Our target is a DUF1971 domain-containing protein from Erythrobacteraceae, possibly a single domain of it: MSEARLKTYRQIGPFDETSLPAGLLAEHRLKPGTWGRLEMIAGAVMLVWDDEAGGRERLSAGDIARIPPQRPHHLEPEGPFTLSIAFQRPA

And here is our starting design, a minibinder of 93 residues: GIEEYPFYEGRPPYKIEELEPYIVTFKGRNFWVLITRYIYPIFFNEDEDEDDAEYYPYHYKLRIRDLRTGEESTYFAKNSEKLRRIIREVISQ

Modelled complex:
Amino acid sequence: MSEARLKTYRQIGPFDETSLPAGLLAEHRLKPGTWGRLEMIAGAVMLVWDDEAGGRERLSAGDIARIPPQRPHHLEPEGPFTLSIAFQRPA
Amino acid sequence: GIEEYPFYEGRPPYKIEELEPYIVTFKGRNFWVLITRYIYPIFFNEDEDEDDAEYYPYHYKLRIRDLRTGEESTYFAKNSEKLRRIIREVISQ
């Protein structure tokens, strides 16, 4: 799981329910070679995997999710939240 | 312009992908289904290279036609889960 050494090359946020880019609420995927590190600061969101494997992960304050390149997903807020996103690539 | 063509944050789609149409059958009723994917690049750099955007939102357009009656409806969804729910609801009426 943690064998890949990843370096943040861009940080965006923090976001709340009024500032979160709308594209993250639609099904989307990261470009090849980019990982996402989603950090929940407050509240909760559901991370939903939109590929055939599927899956739903509830993320709440303190949780960190790692999103691999090209895997389709979207966020579903569960009330007020604050979260931060880092884009990462292999070191 | 395209009247049902969704713009995302003032941008046209980077790619439009019409999927292979298929038939879904429910309780003896047959429905023709066509899904179109609209793909948008999101940039945080100045170059705006569509092949190197940070991430790509997808919007879906669903056309679904009851093959017995010929009645066709059009729907939009921002993810595959919602798209599947809409199909289920339509075929269950």

Let's look at the site. The target offers hydrophobic side chains, including I12, F15, L24, L30, I85 and F87, and a short helical stretch from A22 to L24. It also has the basic R10, R29, K31 and R56, and the acidic E27, D50 and E76.

Nobody has measured binding here; every structure and outcome is a computed prediction. Each variant makes one mutation in the binder and is compared with the baseline, the best design so far. That begins as the starting design, which the model cannot place on the target with confidence.

## Variant 1: E54W

In the E54W variant, predicted recognition of the target is essentially unchanged. We swap an acidic loop residue for a large aromatic one, but the binder's placement stays uncertain, so we have no contacts to interpret.

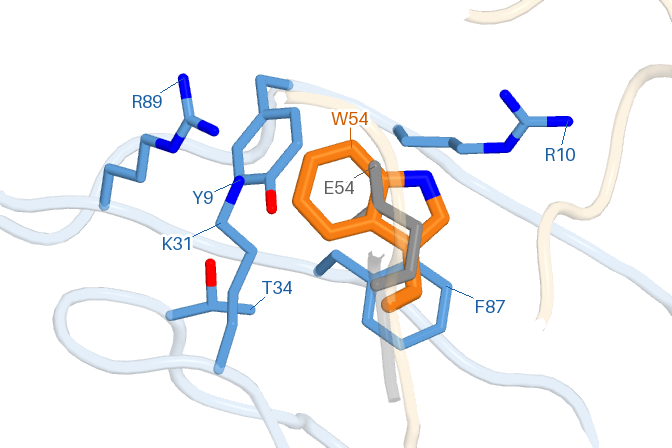
E54W near the target's Y9, R10, K31 and F87, with the old side chain gray, the new one orange and target residues blue. Dashes in these pictures mark polar contacts in a single prediction; the text counts only contacts that most of the models share.

## Variant 2: Y58R

We evaluate Y58R, in the binder's fourth strand, and the computed call on binding is neutral. Contacts do emerge: the arginine lies against the target's E27, and their backbones hydrogen-bond. But it also brings positive charge near the target's R29, which may offset any benefit.

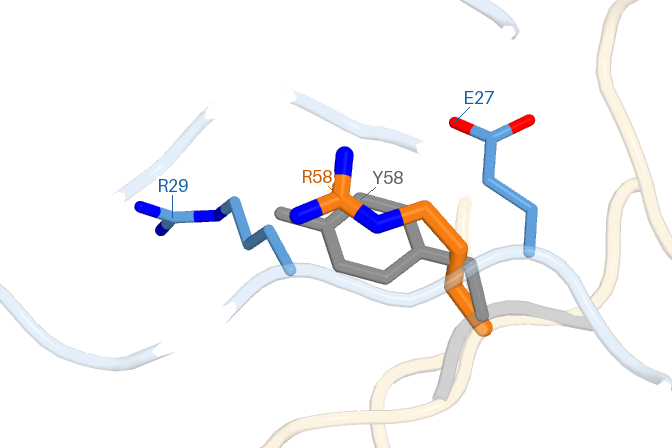
Y58R with the target's E27 and R29.

## Variant 3: E54D

We try E54D, and binding holds about steady, per the model. Where the glutamate had no reliable position, the shorter aspartate touches the target's R10 and F87 and forms a salt bridge with R10. The charges match, but that alone seems insufficient.

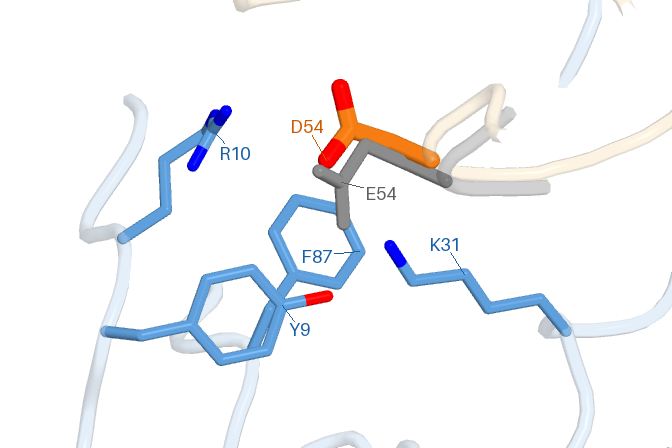
E54D with the target's Y9, R10, K31 and F87.

## Variant 4: N79T

For N79T, the model expects binding to stay much the same. This loop position trades an amide for a branched hydroxyl side chain, and neither gives a dependable pose.

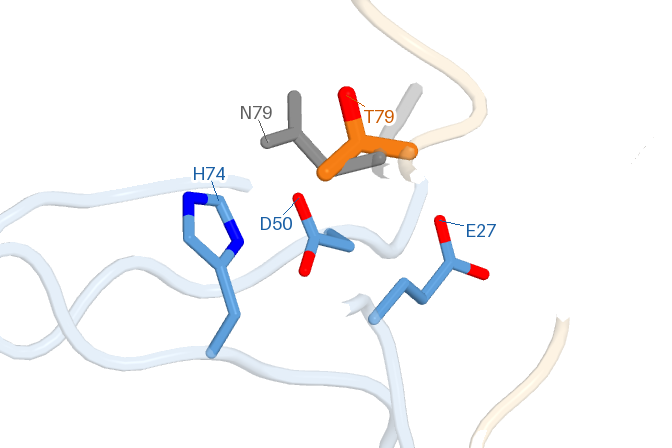
N79T with the target's E27, D50 and H74.

## Variant 5: K78I

Should we adopt K78I, the target is predicted to be held about equally tightly. Replacing a flexible, charged loop residue with a hydrophobic one leaves the docking unresolved.

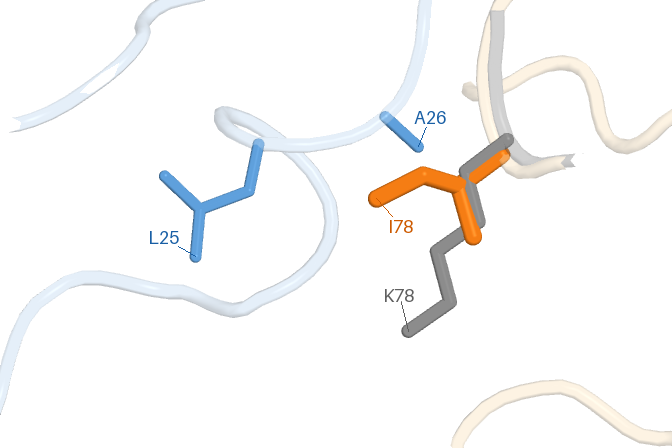
K78I with the target's L25 and A26.

## Variant 6: E54P

In the E54P variant, predicted recognition is poorer. Proline restricts the loop and removes a backbone hydrogen-bond donor, either of which could matter. With no trustworthy pose before or after, contacts cannot tell us.

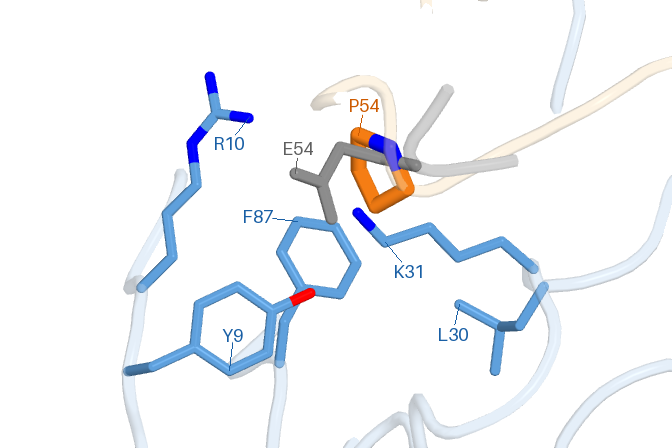
E54P with the target's Y9, R10, L30, K31 and F87.

## Variant 7: D52W

For D52W, the computed verdict on binding is neutral. A bulky ring replaces a carboxylate in the binder's very acidic loop, and the binder still finds no definite seat.

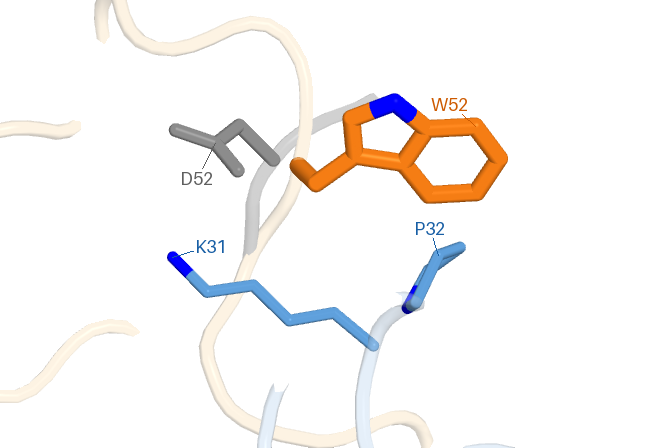
D52W with the target's K31 and P32.

## Variant 8: E81D

We try E81D, and modelled binding stays roughly level. This shortens a side chain in the binder's first helix while keeping its charge. Placement remains uncertain, and our baseline is still the starting design.

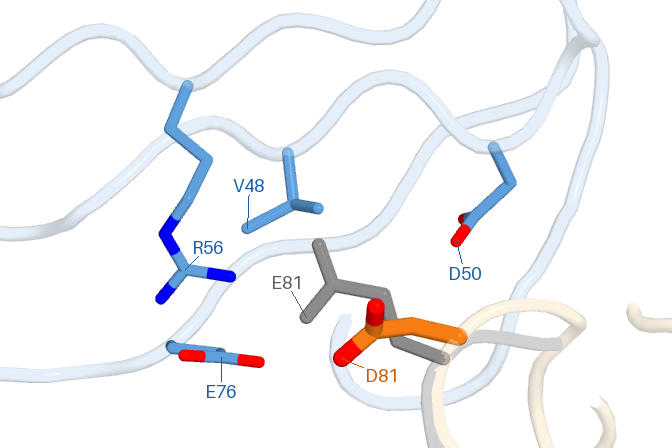
E81D with the target's V48, D50, R56 and E76.

## Variant 9: N45R

For N45R, the model expects binding to rise. We go from an unplaced binder to a modelled interface, yet all this loop arginine shows is proximity to the target's R10, a like charge. That does not explain the gain. Perhaps it acts indirectly, by organizing the acidic stretch that follows it in the binder. We carry N45R forward as the baseline.

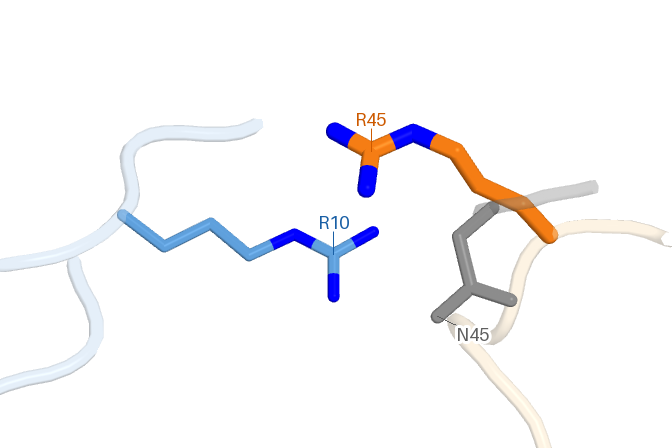
N45R with the target's R10, the old binder laid onto the new pose.

## Variant 10: Y55W

Should we adopt Y55W, the target is expected to be held more weakly. In the fourth strand, the tyrosine nestles against the target's L24, H28, L30 and F87. Tryptophan keeps these and adds R29 and I85, while the binder's F44 picks up the target's F15 and P21. So more contact need not be better; the larger ring may simply fit less comfortably.

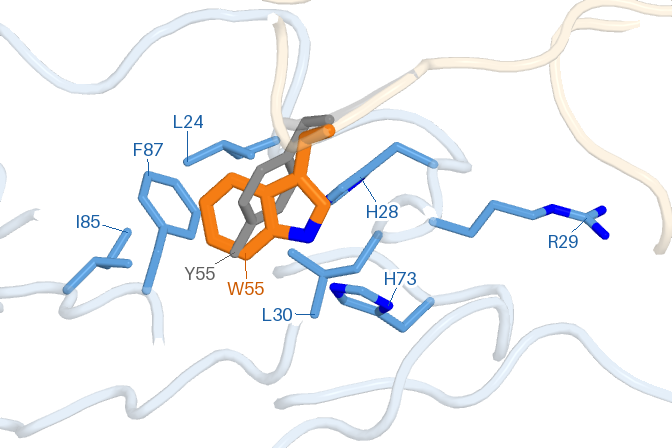
Y55W with the target's L24, H28, R29, L30, I85 and F87.

## Variant 11: K78R

In the K78R variant, predicted recognition is poorer. Lysine and arginine both rest on the target's A26 and make a backbone hydrogen bond with its E27. Charge and contacts are preserved, so the loss goes unexplained.

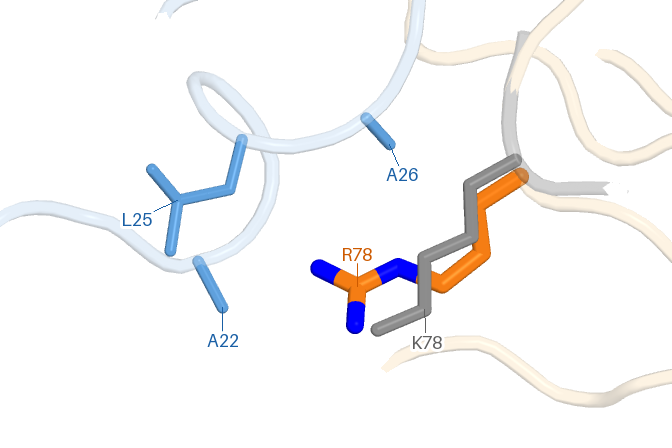
K78R with the target's A22, L25 and A26.

## Variant 12: Y55R

We evaluate Y55R, and the computed call on binding is strongly unfavorable. The tyrosine's packing against the target's L24, H28, L30 and F87 gives way to no reliable pose at all. Burying a charge in this largely hydrophobic patch is probably costly. Taken with tryptophan, this suggests that both size and chemistry matter here.

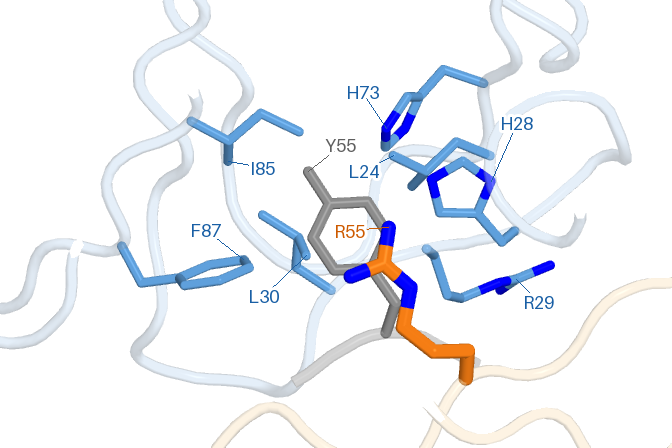
Y55R with the target's L24, H28, L30 and F87.

## Variant 13: F43Y

We try F43Y, and binding drops, per the model. Neither ring keeps a consistent contact with the target, though the neighboring binder residue F44 gains the target's P21. The interface offers no clear cause; the added hydroxyl may disturb the binder's own loop.

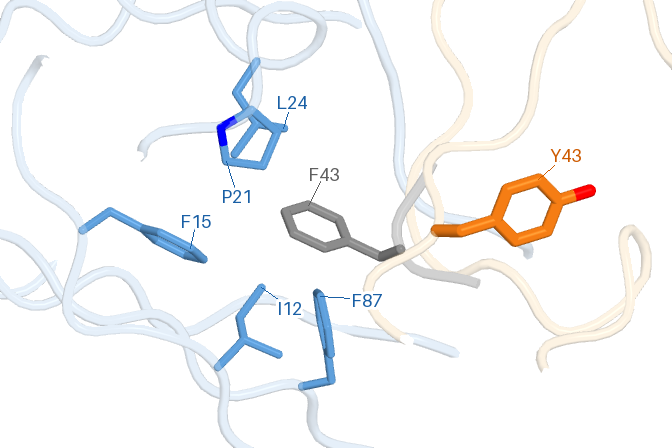
F43Y with the target's I12, F15, P21, L24 and F87.

## Variant 14: N79H

For N79H, the model expects binding to fall. The asparagine sits against the target's E27, D50 and H74, whereas histidine trades D50 for A26. The binder's E81 also loses its salt bridge to the target's R56, along with an unfavorable approach to E76. The ring plausibly shifts this edge of the interface.

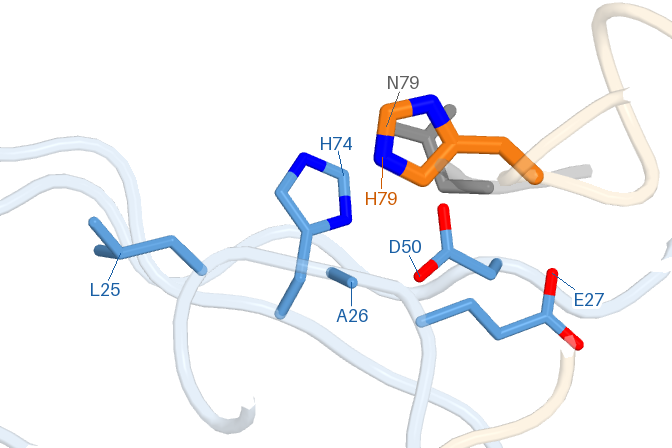
N79H with the target's A26, E27, D50 and H74.

## Variant 15: F43W

Should we adopt F43W, the predicted hold on the target is weaker. Although the phenylalanine has no lasting target contact, tryptophan leaves the pose uncertain. Both larger rings fare worse, so position 43 may shape the loop from within.

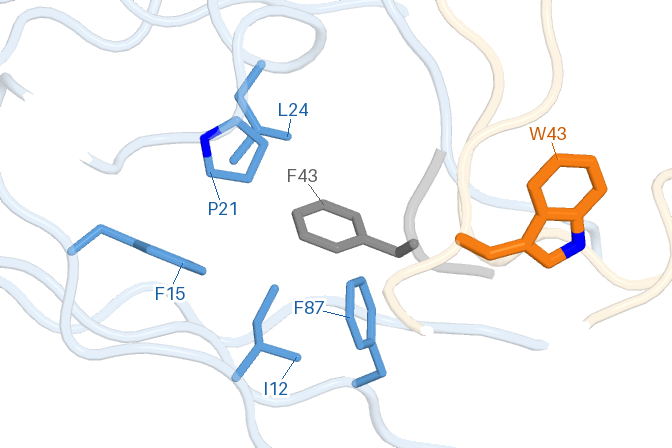
F43W with the target's I12, F15, P21, L24 and F87.

## Variant 16: A53D

In the A53D variant, predicted recognition is far poorer. The alanine only grazes the target's K31, yet with aspartate the model can no longer place the binder. So light a contact hardly explains this. Another negative charge between the binder's D52 and E54 may distort the loop, or there may be too little room.

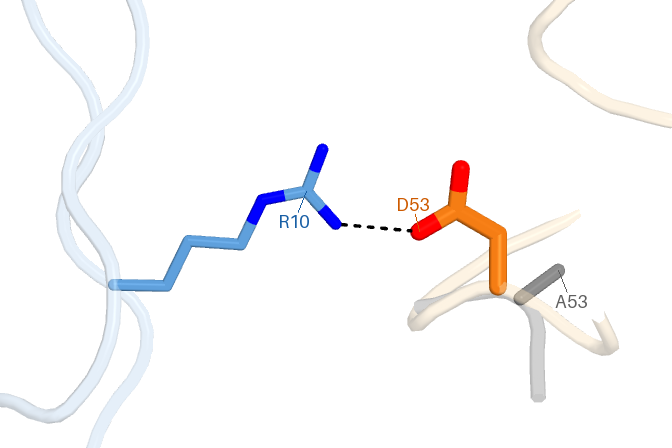
A53D with the target's R10.

## Variant 17: E54A

For E54A, the computed verdict on binding is unfavorable. In this baseline we can see what the glutamate does: it hydrogen-bonds to the target's Y9, lies against Y9 and F87, forms a salt bridge with R10, and pairs its backbone with K31. Alanine lacks the reach and the charge, and the pose becomes uncertain. The earlier neutral swaps here began from an unplaced binder, which probably had little to lose.

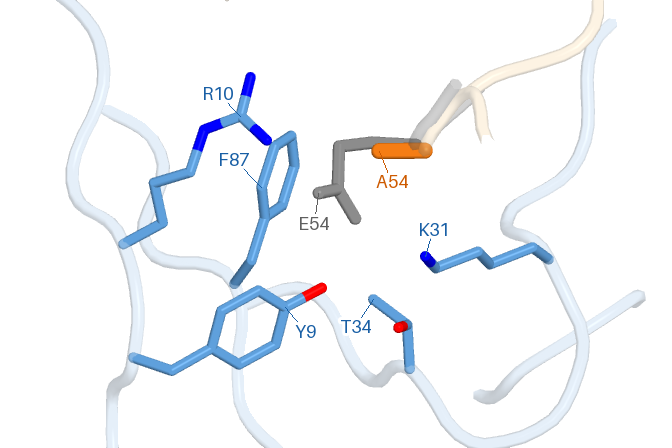
E54A with the target's Y9, R10, K31 and F87.

## Variant 18: E54L

We try E54L, and modelled binding drops. Leucine touches the target's R10, K31 and F87 and keeps the backbone bond to K31, while the binder's F44 gains the target's P21. But the Y9 hydrogen bond and R10 salt bridge are gone, suggesting that bulk cannot replace the carboxylate.

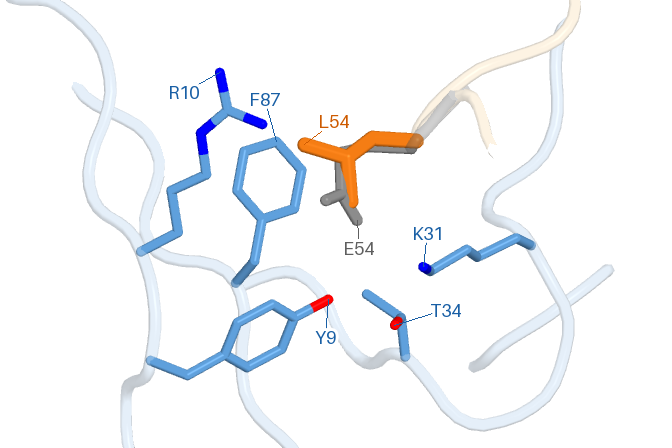
E54L with the target's Y9, R10, K31 and F87.

## Variant 19: P57M

For P57M, the model expects binding to rise sharply. In the fourth strand, proline touches the target's G23 and H28; methionine touches G23 and A26. Elsewhere, the binder's F44 gains the target's F15 and P21, and its D52 forms a salt bridge with the target's K31. Those F44 contacts also accompanied Y55W, so they are unlikely to be the whole story. Removing proline may relax the strand, while flexible methionine may suit the surface left by small target residues. We keep this mutation.

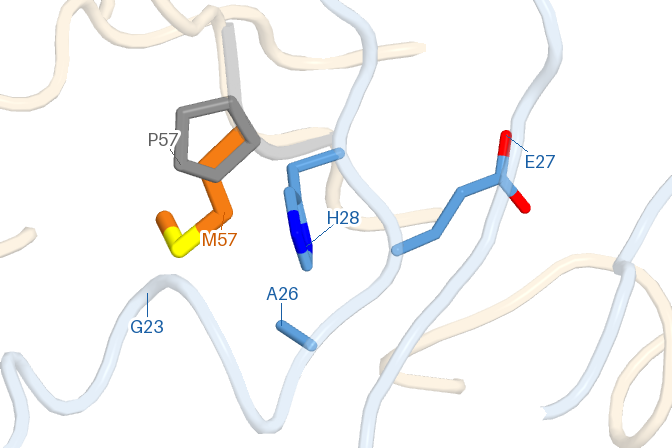
P57M with the target's G23, A26, E27 and H28.

## The resulting design

Our best design combines N45R and P57M: GIEEYPFYEGRPPYKIEELEPYIVTFKGRNFWVLITRYIYPIFFREDEDEDDAEYYMYHYKLRIRDLRTGEESTYFAKNSEKLRRIIREVISQ

It is predicted to bind far better than the start, and its modelled interface is confident.

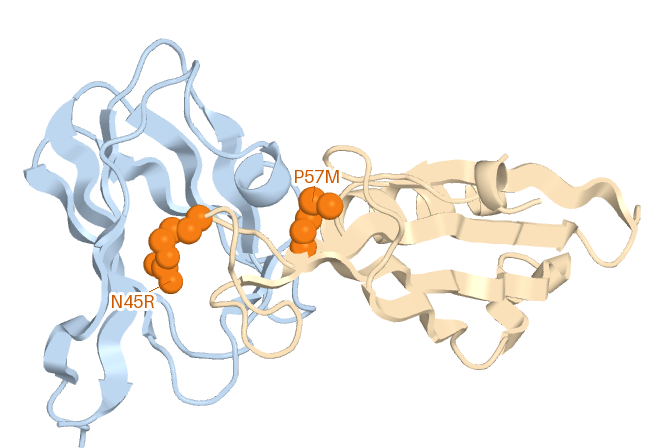
The whole final complex, with the target pale blue, the binder pale orange and the side chains that differ from the start as orange spheres.

So what does this target want? The predictions favor backbone pairing, with the binder's E54, Y56 and Y58 hydrogen-bonding to the target's K31, R29 and E27. Alongside, they favor tyrosine at 55 on the patch around the target's L24, L30 and F87, and methionine at 57 over its G23 and A26. The binder's F44, never varied, adds aromatic packing against the target's I12, F15, P21 and F87.

Around this core, the model favors glutamate at 54, reaching the target's Y9, R10 and K31, with the binder's E48 and D52 also pairing with those basic residues. At the other edge, it prefers lysine to arginine at 78 and asparagine to histidine at 79, where the binder meets the target's E27. Arginine at 45 and phenylalanine at 43 are favored too, apparently for indirect reasons.

The predictions argue against arginine or tryptophan at 55, larger rings at 43, aspartate at 53, proline at 57, and proline, alanine or leucine at 54. Above all, they favor side chains that fit in size and charge over ones that merely touch more of the target.